Mutating a minibinder against MazF6

The target was the mRNA interferase MazF6 from Gimesia panareensis.

Target sequence: MQRSDVILVEIPYVGAAGSKIRPALVMQNDVLNAQLNETIIAEITSNTRQRFRDNNVLIEITTSEGRATGLLSDSLVRGNRLHTVPQSDIQRVIGSLSDSLMQQVEAAVNNALDC

Starting binder sequence: QLREDEELDFSDPEFVRRMIELLSKYFGSFVSRDMIENFASSLAQWNGRGDRMTLSEVVQLMAFMVDDDDDNDPEKRKKLRKTLYEVFRVLLLQ

Predicted starting complex, target first:
């Protein structure tokens, strides 16, 4: 995987057996992705109610950029929901964001971090 | 019997049409028709990348796309997955 990839990560249920798979966006740069056993991701949610917040980026699957992500419905990349995860928890890559969408995500992360 | 690691191929338009029909029938109480058609369109596009996802991956991604609002709600997610496995059982064993 590399920066801008949309990935599926396996996350255990809290307090129960089993797990679920969730999409996420790889944010960590590829020099660190090649050197470390972990990566930094931004959460993706299928709940678009907060689509107008500056810390979120809407992905519309009716666009060519949205279809390239591998997501099945309109989604938000949440710039305030950053996680460090082991690369071994990554199930697979399902698509990627365009450079244009990545620039929007970078702006959303800067908004959340007041940079 | 369906294996969770069975790979799915969405390149056949008739398979996709049958999938939309079955999702509407069994999954329509969870999502709108428009969302079902978007699911099918997105899955068909994976064919253009040469990717094939497993049954388990497709079911879990669809369940996430329906409701990943906030919560670890394993009972709701389990119900969504159960319904989706039934759809794909009918679709693949027709």
């Amino acid at each position: 995987m590399q920066r801008s990839d949309v990935i599926l990560v396996e996350i255990p249920y809290v307090g129960a057996a089993g797990s679920k798979i969730r999409p996420a966006l790889v944010m960590q740069n590829d020099v660190l992705n090649a050197q470390l056993n972990e990566t930094i991701i931004a959460e993706i949610t299928s709940n678009t109610r907060q689509r107008f917040r500056d810390n979120n980026v809407l992905i519309e699957i009716t666009t060519s950029e949205g279809r390239a992500t591998g997501l099945l419905s309109d989604s938000l990349v949440r710039g305030n929901r950053l996680h460090t995860v082991p690369q071994s928890d990554i199930q697979r890559v399902i698509g990627s964001l365009s450079d244009s969408l990545m620039q929007q995500v970078e702006a959303a992360v800067n908004n959340a971090l007041d940079c | 019997q369906l294996r969770e690691d069975e790979e799915l191929d969405f390149s056949d338009p008739e398979f996709v049409r049958r999938m939309i029909e079955l999702l509407s029938k069994y999954f329509g109480s969870f999502v709108s028709r428009d969302m079902i058609e978007n699911f099918a369109s997105s899955l068909a596009q994976w064919n253009g990348r040469g990717d094939r996802m497993t049954l388990s991956e497709v079911v879990q991604l669809m369940a996430f796309m329906v409701d990943d609002d906030d919560d670890n709600d394993p009972e709701k997610r389990k119900k969504l997955r159960k319904t989706l496995y039934e759809v794909f059982r009918v679709l693949l064993l027709q």

All structures here were predicted, and every verdict on binding was computed from them rather than measured.

The first design put leucine in place of the binder's Met65, which touched the target's Ser46, Leu71, Leu72 and Ser73, and alanine in place of Asp69, which had no steady contact. For this binder, the pair was predicted to hinder binding. Leu65 only grazed the target, perhaps lacking methionine's reach. The starting sequence remained the working design, to be replaced only by something better.

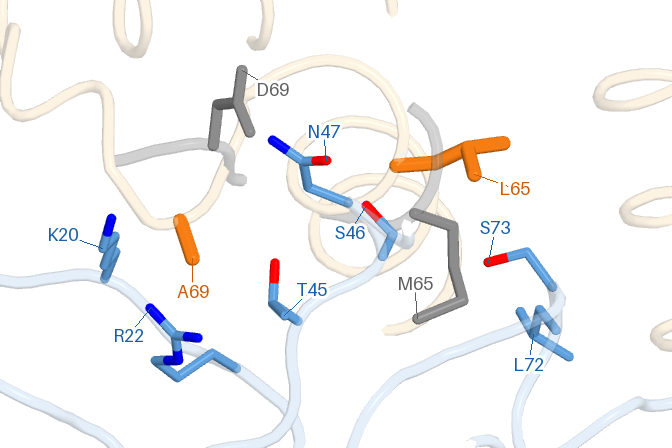
Leu65 and Ala69 near the target's Lys20, Arg22, Ser46 and Ser73, with old side chains gray, new ones orange and target residues blue. The close-ups each come from a single predicted structure, whose polar contacts are dashed; the discussion ignores those that don't recur across predictions.

Next came leucine in place of Phe39, which rested on the target's Leu72, and glutamate in place of Gln60, which rested on its Ile21. When these were introduced, predicted binding held steady. Both replacements kept those contacts, suggesting some tolerance at each site.

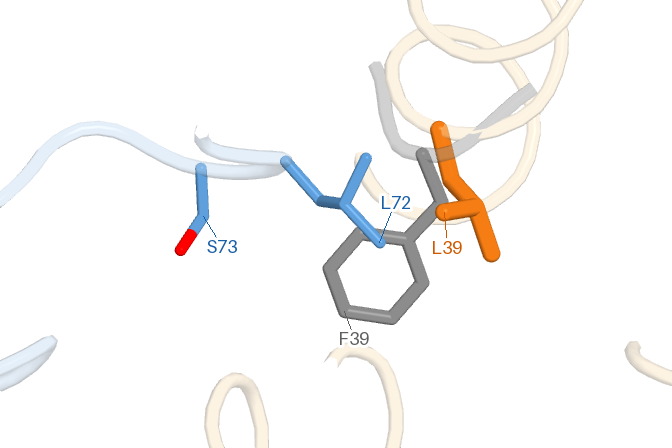
Leucine replacing Phe39, by the target's Leu72 and Ser73.

Lysine then replaced Arg49, which hydrogen-bonded to the backbone of target Ile94; glutamate replaced Met53, which lay against target Arg92 and Ile94; and asparagine replaced Asp67, which grazed target Ser46. With these in place, the binder appeared to fall far short of the working design. No reliable complex emerged, leaving the cause uncertain.

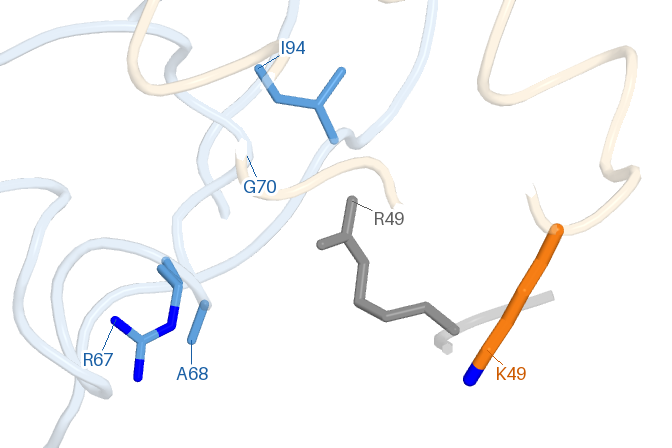
Lysine replacing Arg49, laid onto the earlier pose near the target's Gly70 and Ile94.

Another design had tyrosine in place of Phe39 and isoleucine in place of Leu43, both of which touched the target's Leu72. According to the prediction, this left the binder holding the target far less tightly. Its placement was again uncertain. Isoleucine branches close to the backbone and may have fitted this helix poorly.

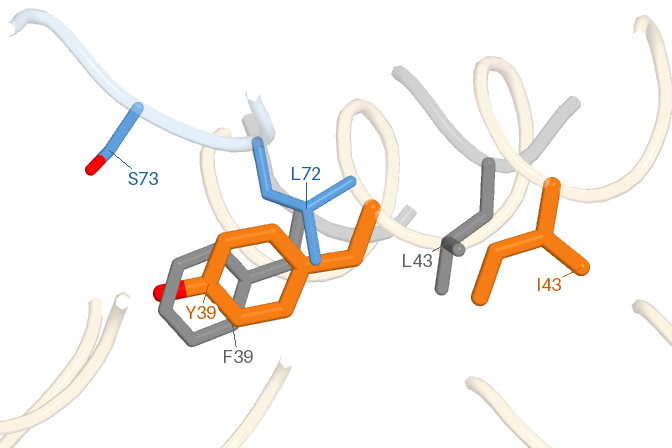
Tyr39 and Ile43 with the target's Leu72 and Ser73.

Glutamate was tried again for Gln60, the neighbor of target Ile21, along with glutamate for Asp71, which had no steady partner. In this variant, predicted recognition about equaled that of the working design. Glu71 formed a salt bridge with the target's Arg81 but also approached its Glu43, so attraction and repulsion may have canceled.

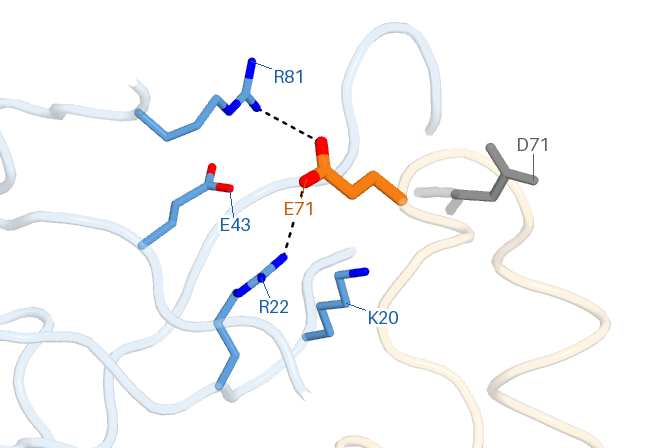
Glutamate replacing Asp71, near the target's Glu43 and Arg81.

Histidine replaced Arg52, whose backbone bonded to target Arg92, and tyrosine replaced Arg77, whose positive charge sat near target Lys20. Judged against the working design, these conferred essentially no change in predicted binding. His52 kept the backbone bond and Tyr77 lay against Lys20, but lost contacts along the binder's second helix may have offset any relief from repulsion.

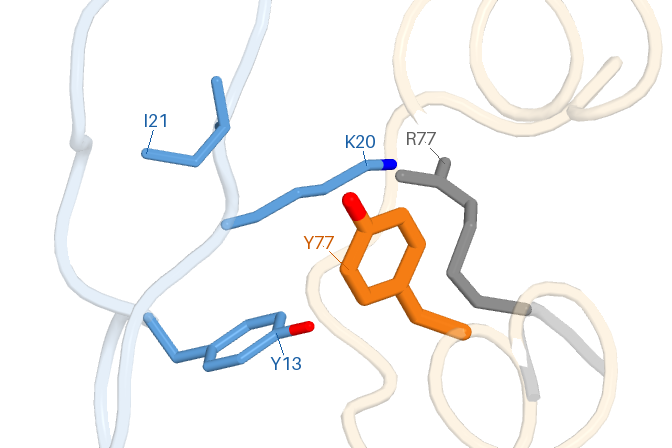
Tyrosine replacing Arg77, by the target's Tyr13, Lys20 and Ile21.

The next design had glutamine for Leu43, which touched target Leu72; methionine for Gln45, which touched target Arg67; and tryptophan for Phe64, which nestled among target Arg22, Pro23 and Ile44 through Ser46. The combination was predicted to hinder binding. Trp64 filled the same site but lost the backbone bond to Ser46, and the other two largely disengaged, so any could have contributed.

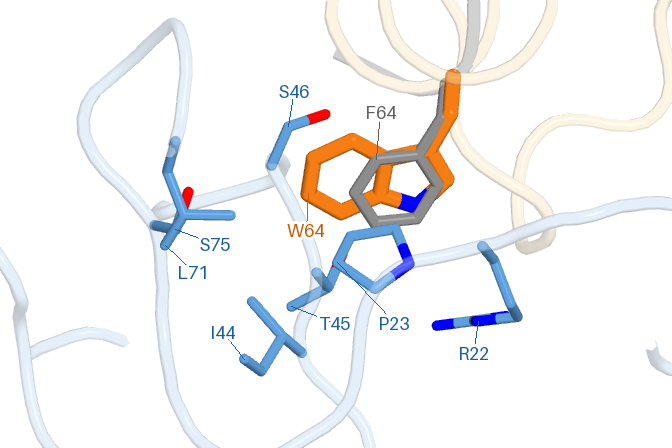
Tryptophan replacing Phe64, among the target's Pro23, Ile44, Thr45 and Ser46.

Alanine went in place of Ser42, which bonded to the backbone of target Leu71 and touched Leu72, while tyrosine again replaced Arg77 near target Lys20. Introducing both gave tighter predicted binding, and this became the working design. Ala42 kept the Leu72 contact and Tyr77 leaned on Lys20. Alanine favors helices and suits a nonpolar neighbor, while tyrosine removed a like-charge pairing, though neither was tested alone.

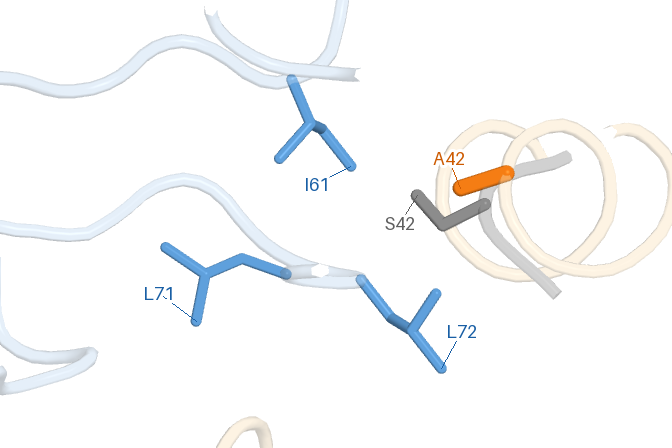
Alanine replacing Ser42, near the target's Ile61, Leu71 and Leu72.

Valine then replaced Ala42 and isoleucine replaced Leu43, both neighbors of target Leu72, and glutamine replaced the unengaged Asp70. With these in place, the modelled binder greatly underperformed the working design. Val42 added a contact with target Gly70, but Ile43 lost its hold. Adjacent side chains branching near the backbone may have disturbed the helix.

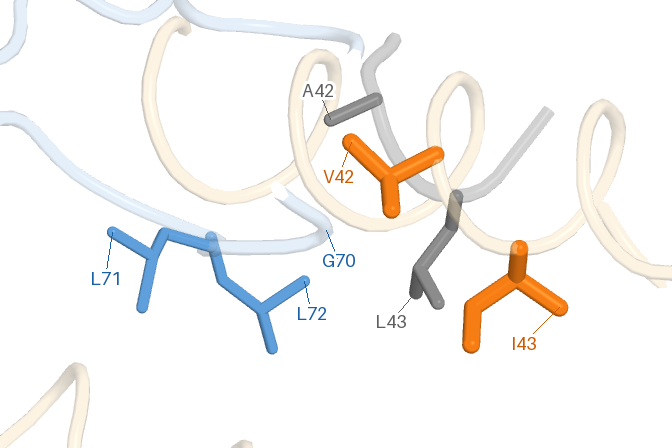
Val42 and Ile43 by the target's Gly70, Leu71 and Leu72.

Lysine took the place of Asn38, which grazed target Ile61 and Thr62, and leucine that of Met65, now resting on target Ser73. The pair was expected to leave the binder attached far less tightly. Lys38 found no steady partner, and Leu65 again barely reached the surface, hinting that methionine fitted better.

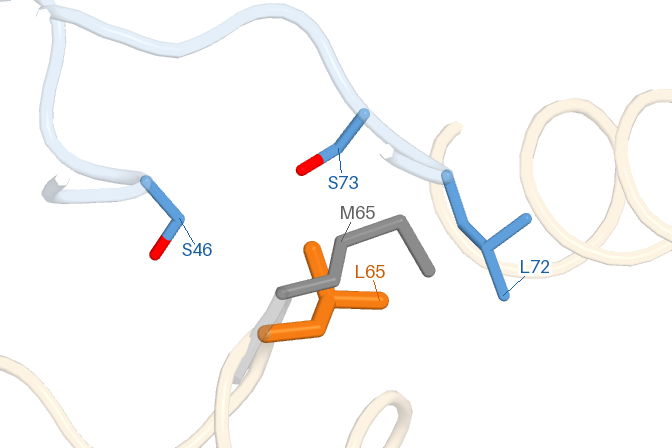
Leucine replacing Met65, near the target's Ser46, Leu72 and Ser73.

Tryptophan replaced Asp51, which formed a salt bridge with target Arg92, and serine replaced Arg52, whose backbone bonded to the same arginine. In this variant, predicted recognition was poorer than in the working design. Ser52 kept its bond, while Trp51 settled on target Ile94 and Gly95, apparently without making up for the lost charge pair.

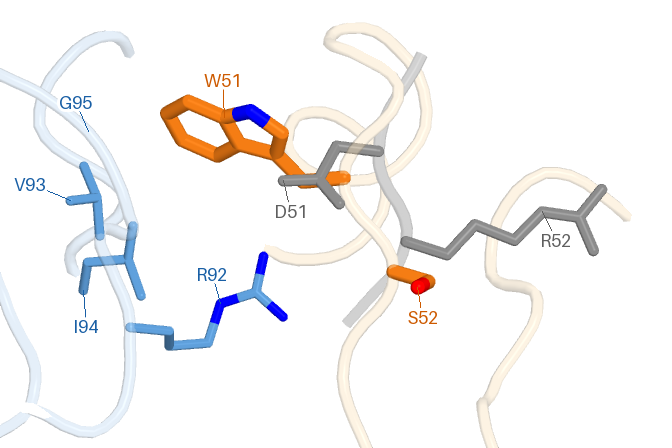
Trp51 and Ser52 beside the target's Arg92, Ile94 and Gly95.

Next were alanine for Arg49, which bonded to the backbone of target Ile94; leucine for Met65, on target Ser73; and isoleucine for Val87, which had no steady contact. Judged against the working design, they conferred greatly diminished predicted binding. Leu65 still touched Ser73 this time, but alanine could not supply arginine's hydrogen bond, a plausible part of the loss.

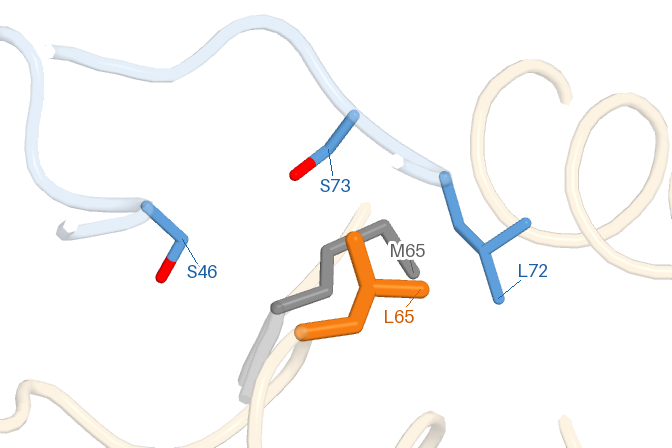
Leucine replacing Met65, with the target's Ser46, Leu72 and Ser73.

Tryptophan went in place of Asn38, at the edge of target Ile61 and Thr62, and tyrosine in place of Phe39, on target Leu72. For this binder, the mutations were predicted to hinder binding severely. Trp38 gained contact with Ile61, Thr62 and Arg67, and Tyr39 kept Leu72, but the binder's Ala42 and Met53 lost that leucine. The added bulk may have shifted the helix.

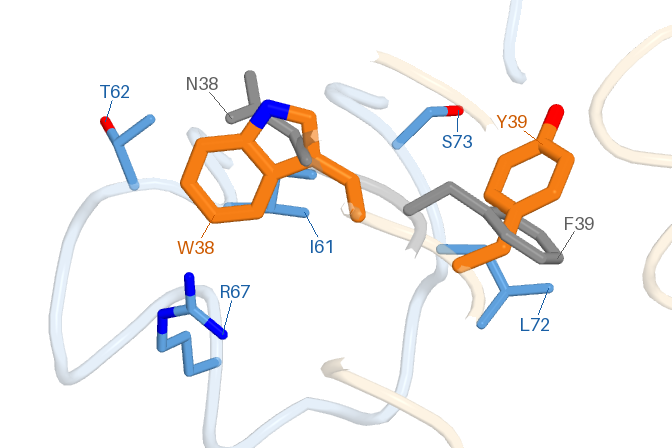
Trp38 and Tyr39 near the target's Ile61, Thr62, Arg67 and Leu72.

Aspartate replaced Gln45, against target Arg67; tryptophan replaced Met53, against target Leu72; and glutamine replaced Glu57, which touched target Leu8 and formed a salt bridge with Arg92. Introducing them gave much looser predicted binding. Asp45 hardly reached Arg67, Trp53 moved to Ile94, and Gln57 traded the salt bridge for a hydrogen bond. The lost charge could have mattered, as could the binder's Phe64 slipping off target Ile44 and Thr45.

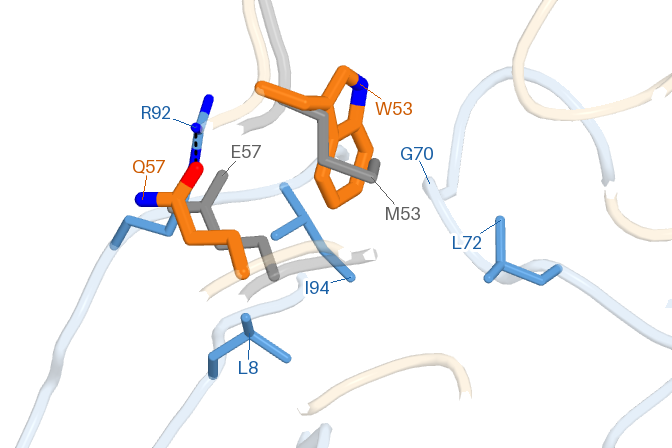
Gln57 and Trp53 among the target's Leu8, Leu72, Arg92 and Ile94.

Tyrosine was again put in place of Phe39, on target Leu72, now with glutamate in place of Asp51, the partner of target Arg92. The modelled binder appeared to match the working design. Both interactions survived, suggesting that Tyr39 was tolerable and that its companions had caused more of the earlier losses.

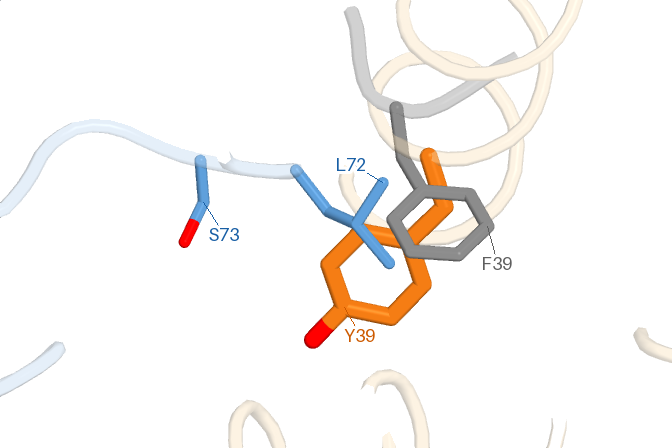
Tyrosine replacing Phe39, beside the target's Leu72 and Ser73.

Alanine replaced Leu43, on target Leu72; glutamine replaced Trp46, against target Gly70, Arg92 and Ile94; and another glutamine replaced Leu61, against target Leu8 and Leu72. Together they were expected to leave the binder holding the target more tightly, and this became the working design. Ala43 still touched Leu72. Both glutamines bonded to the backbone of target Gly70, and Gln61 also to that of Leu72. Their amides probably satisfied polar backbone groups, although the credit belonged to the set.

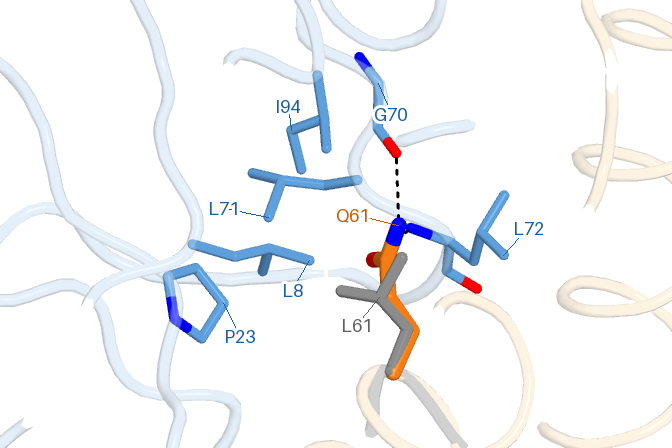
Glutamine replacing Leu61, by the target's Leu8, Gly70, Leu71 and Leu72.

Glutamate then replaced Asp73, which grazed target Tyr13, and leucine replaced Tyr77, which lay on target Lys20 and now bonded to the backbone of Ile21. In this variant, predicted recognition was far poorer. Glu73 had no steady contact. Leu77 still touched Lys20 but lacked a hydroxyl for Ile21, suggesting that tyrosine offered more than the removal of a charge.

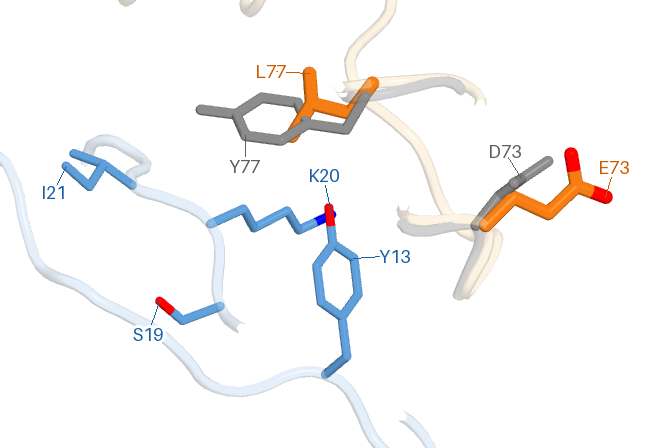
Leu77 and Glu73 near the target's Tyr13, Lys20 and Ile21.

Serine returned in place of Ala42, on target Leu72, with leucine in place of Met65, on target Ser73. Judged against the working design, the pair conferred diminished predicted binding. Ser42 kept its contact without regaining its original hydrogen bond, while Leu65 only brushed the target. Every design containing Leu65 had fared worse, making it a suspect, though it was never isolated.

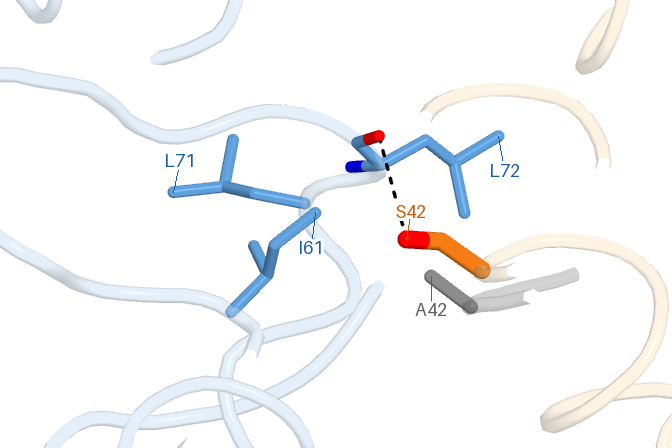
Serine replacing Ala42, near the target's Ile61, Leu71 and Leu72.

Aspartate went in place of Gln45, now hydrogen-bonded to target Arg67, and tyrosine in place of Gln60, on target Ile21. For this binder, the pair was predicted to help binding, and both were kept. Asp45 formed the salt bridge with Arg67 that it had missed earlier, and Tyr60 spanned target Leu8 and Ile21. Matching charges and covering more nonpolar surface could each have contributed.

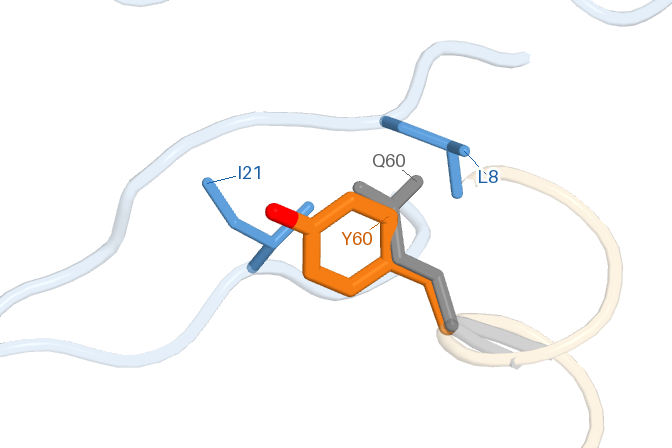
Tyrosine replacing Gln60, against the target's Leu8 and Ile21.

That design was the best overall, with a confidently modelled interface and far better predicted binding than the start. It carried the mutations to Ala42, Ala43, Asp45, Gln46, Tyr60, Gln61 and Tyr77.

Final binder sequence: QLREDEELDFSDPEFVRRMIELLSKYFGSFVSRDMIENFASAAADQNGRGDRMTLSEVVYQMAFMVDDDDDNDPEKYKKLRKTLYEVFRVLLLQ

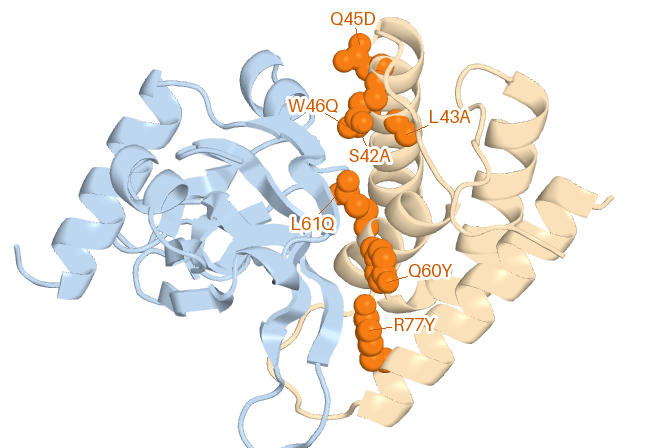
The final complex, with the target pale blue, the binder pale orange and the mutated side chains as orange spheres.

Against MazF6, the predictions favored surrounding the target's Leu72 with an aromatic at binder position 39 and small alanines at 42 and 43, while glutamines at 46 and 61 bonded to the nearby target backbone. They favored acidic residues at 45 and 57, facing target Arg67 and Arg92. Rings carried much of the rest: Tyr60 over target Leu8 and Ile21, Phe64 against target Pro23 and Ile44 through Ser46, and Tyr77 on target Lys20 with a bond to Ile21. The binder's Met65, on target Ser73, was best left alone.

Because mutations came in groups, the warnings were tentative. The predictions disfavored designs with valine at binder position 42, isoleucine at 43, lysine or tryptophan at 38, or leucine at 65 or 77, along with those that replaced Arg49 or Met53 or removed the negative charge at 51 or 57.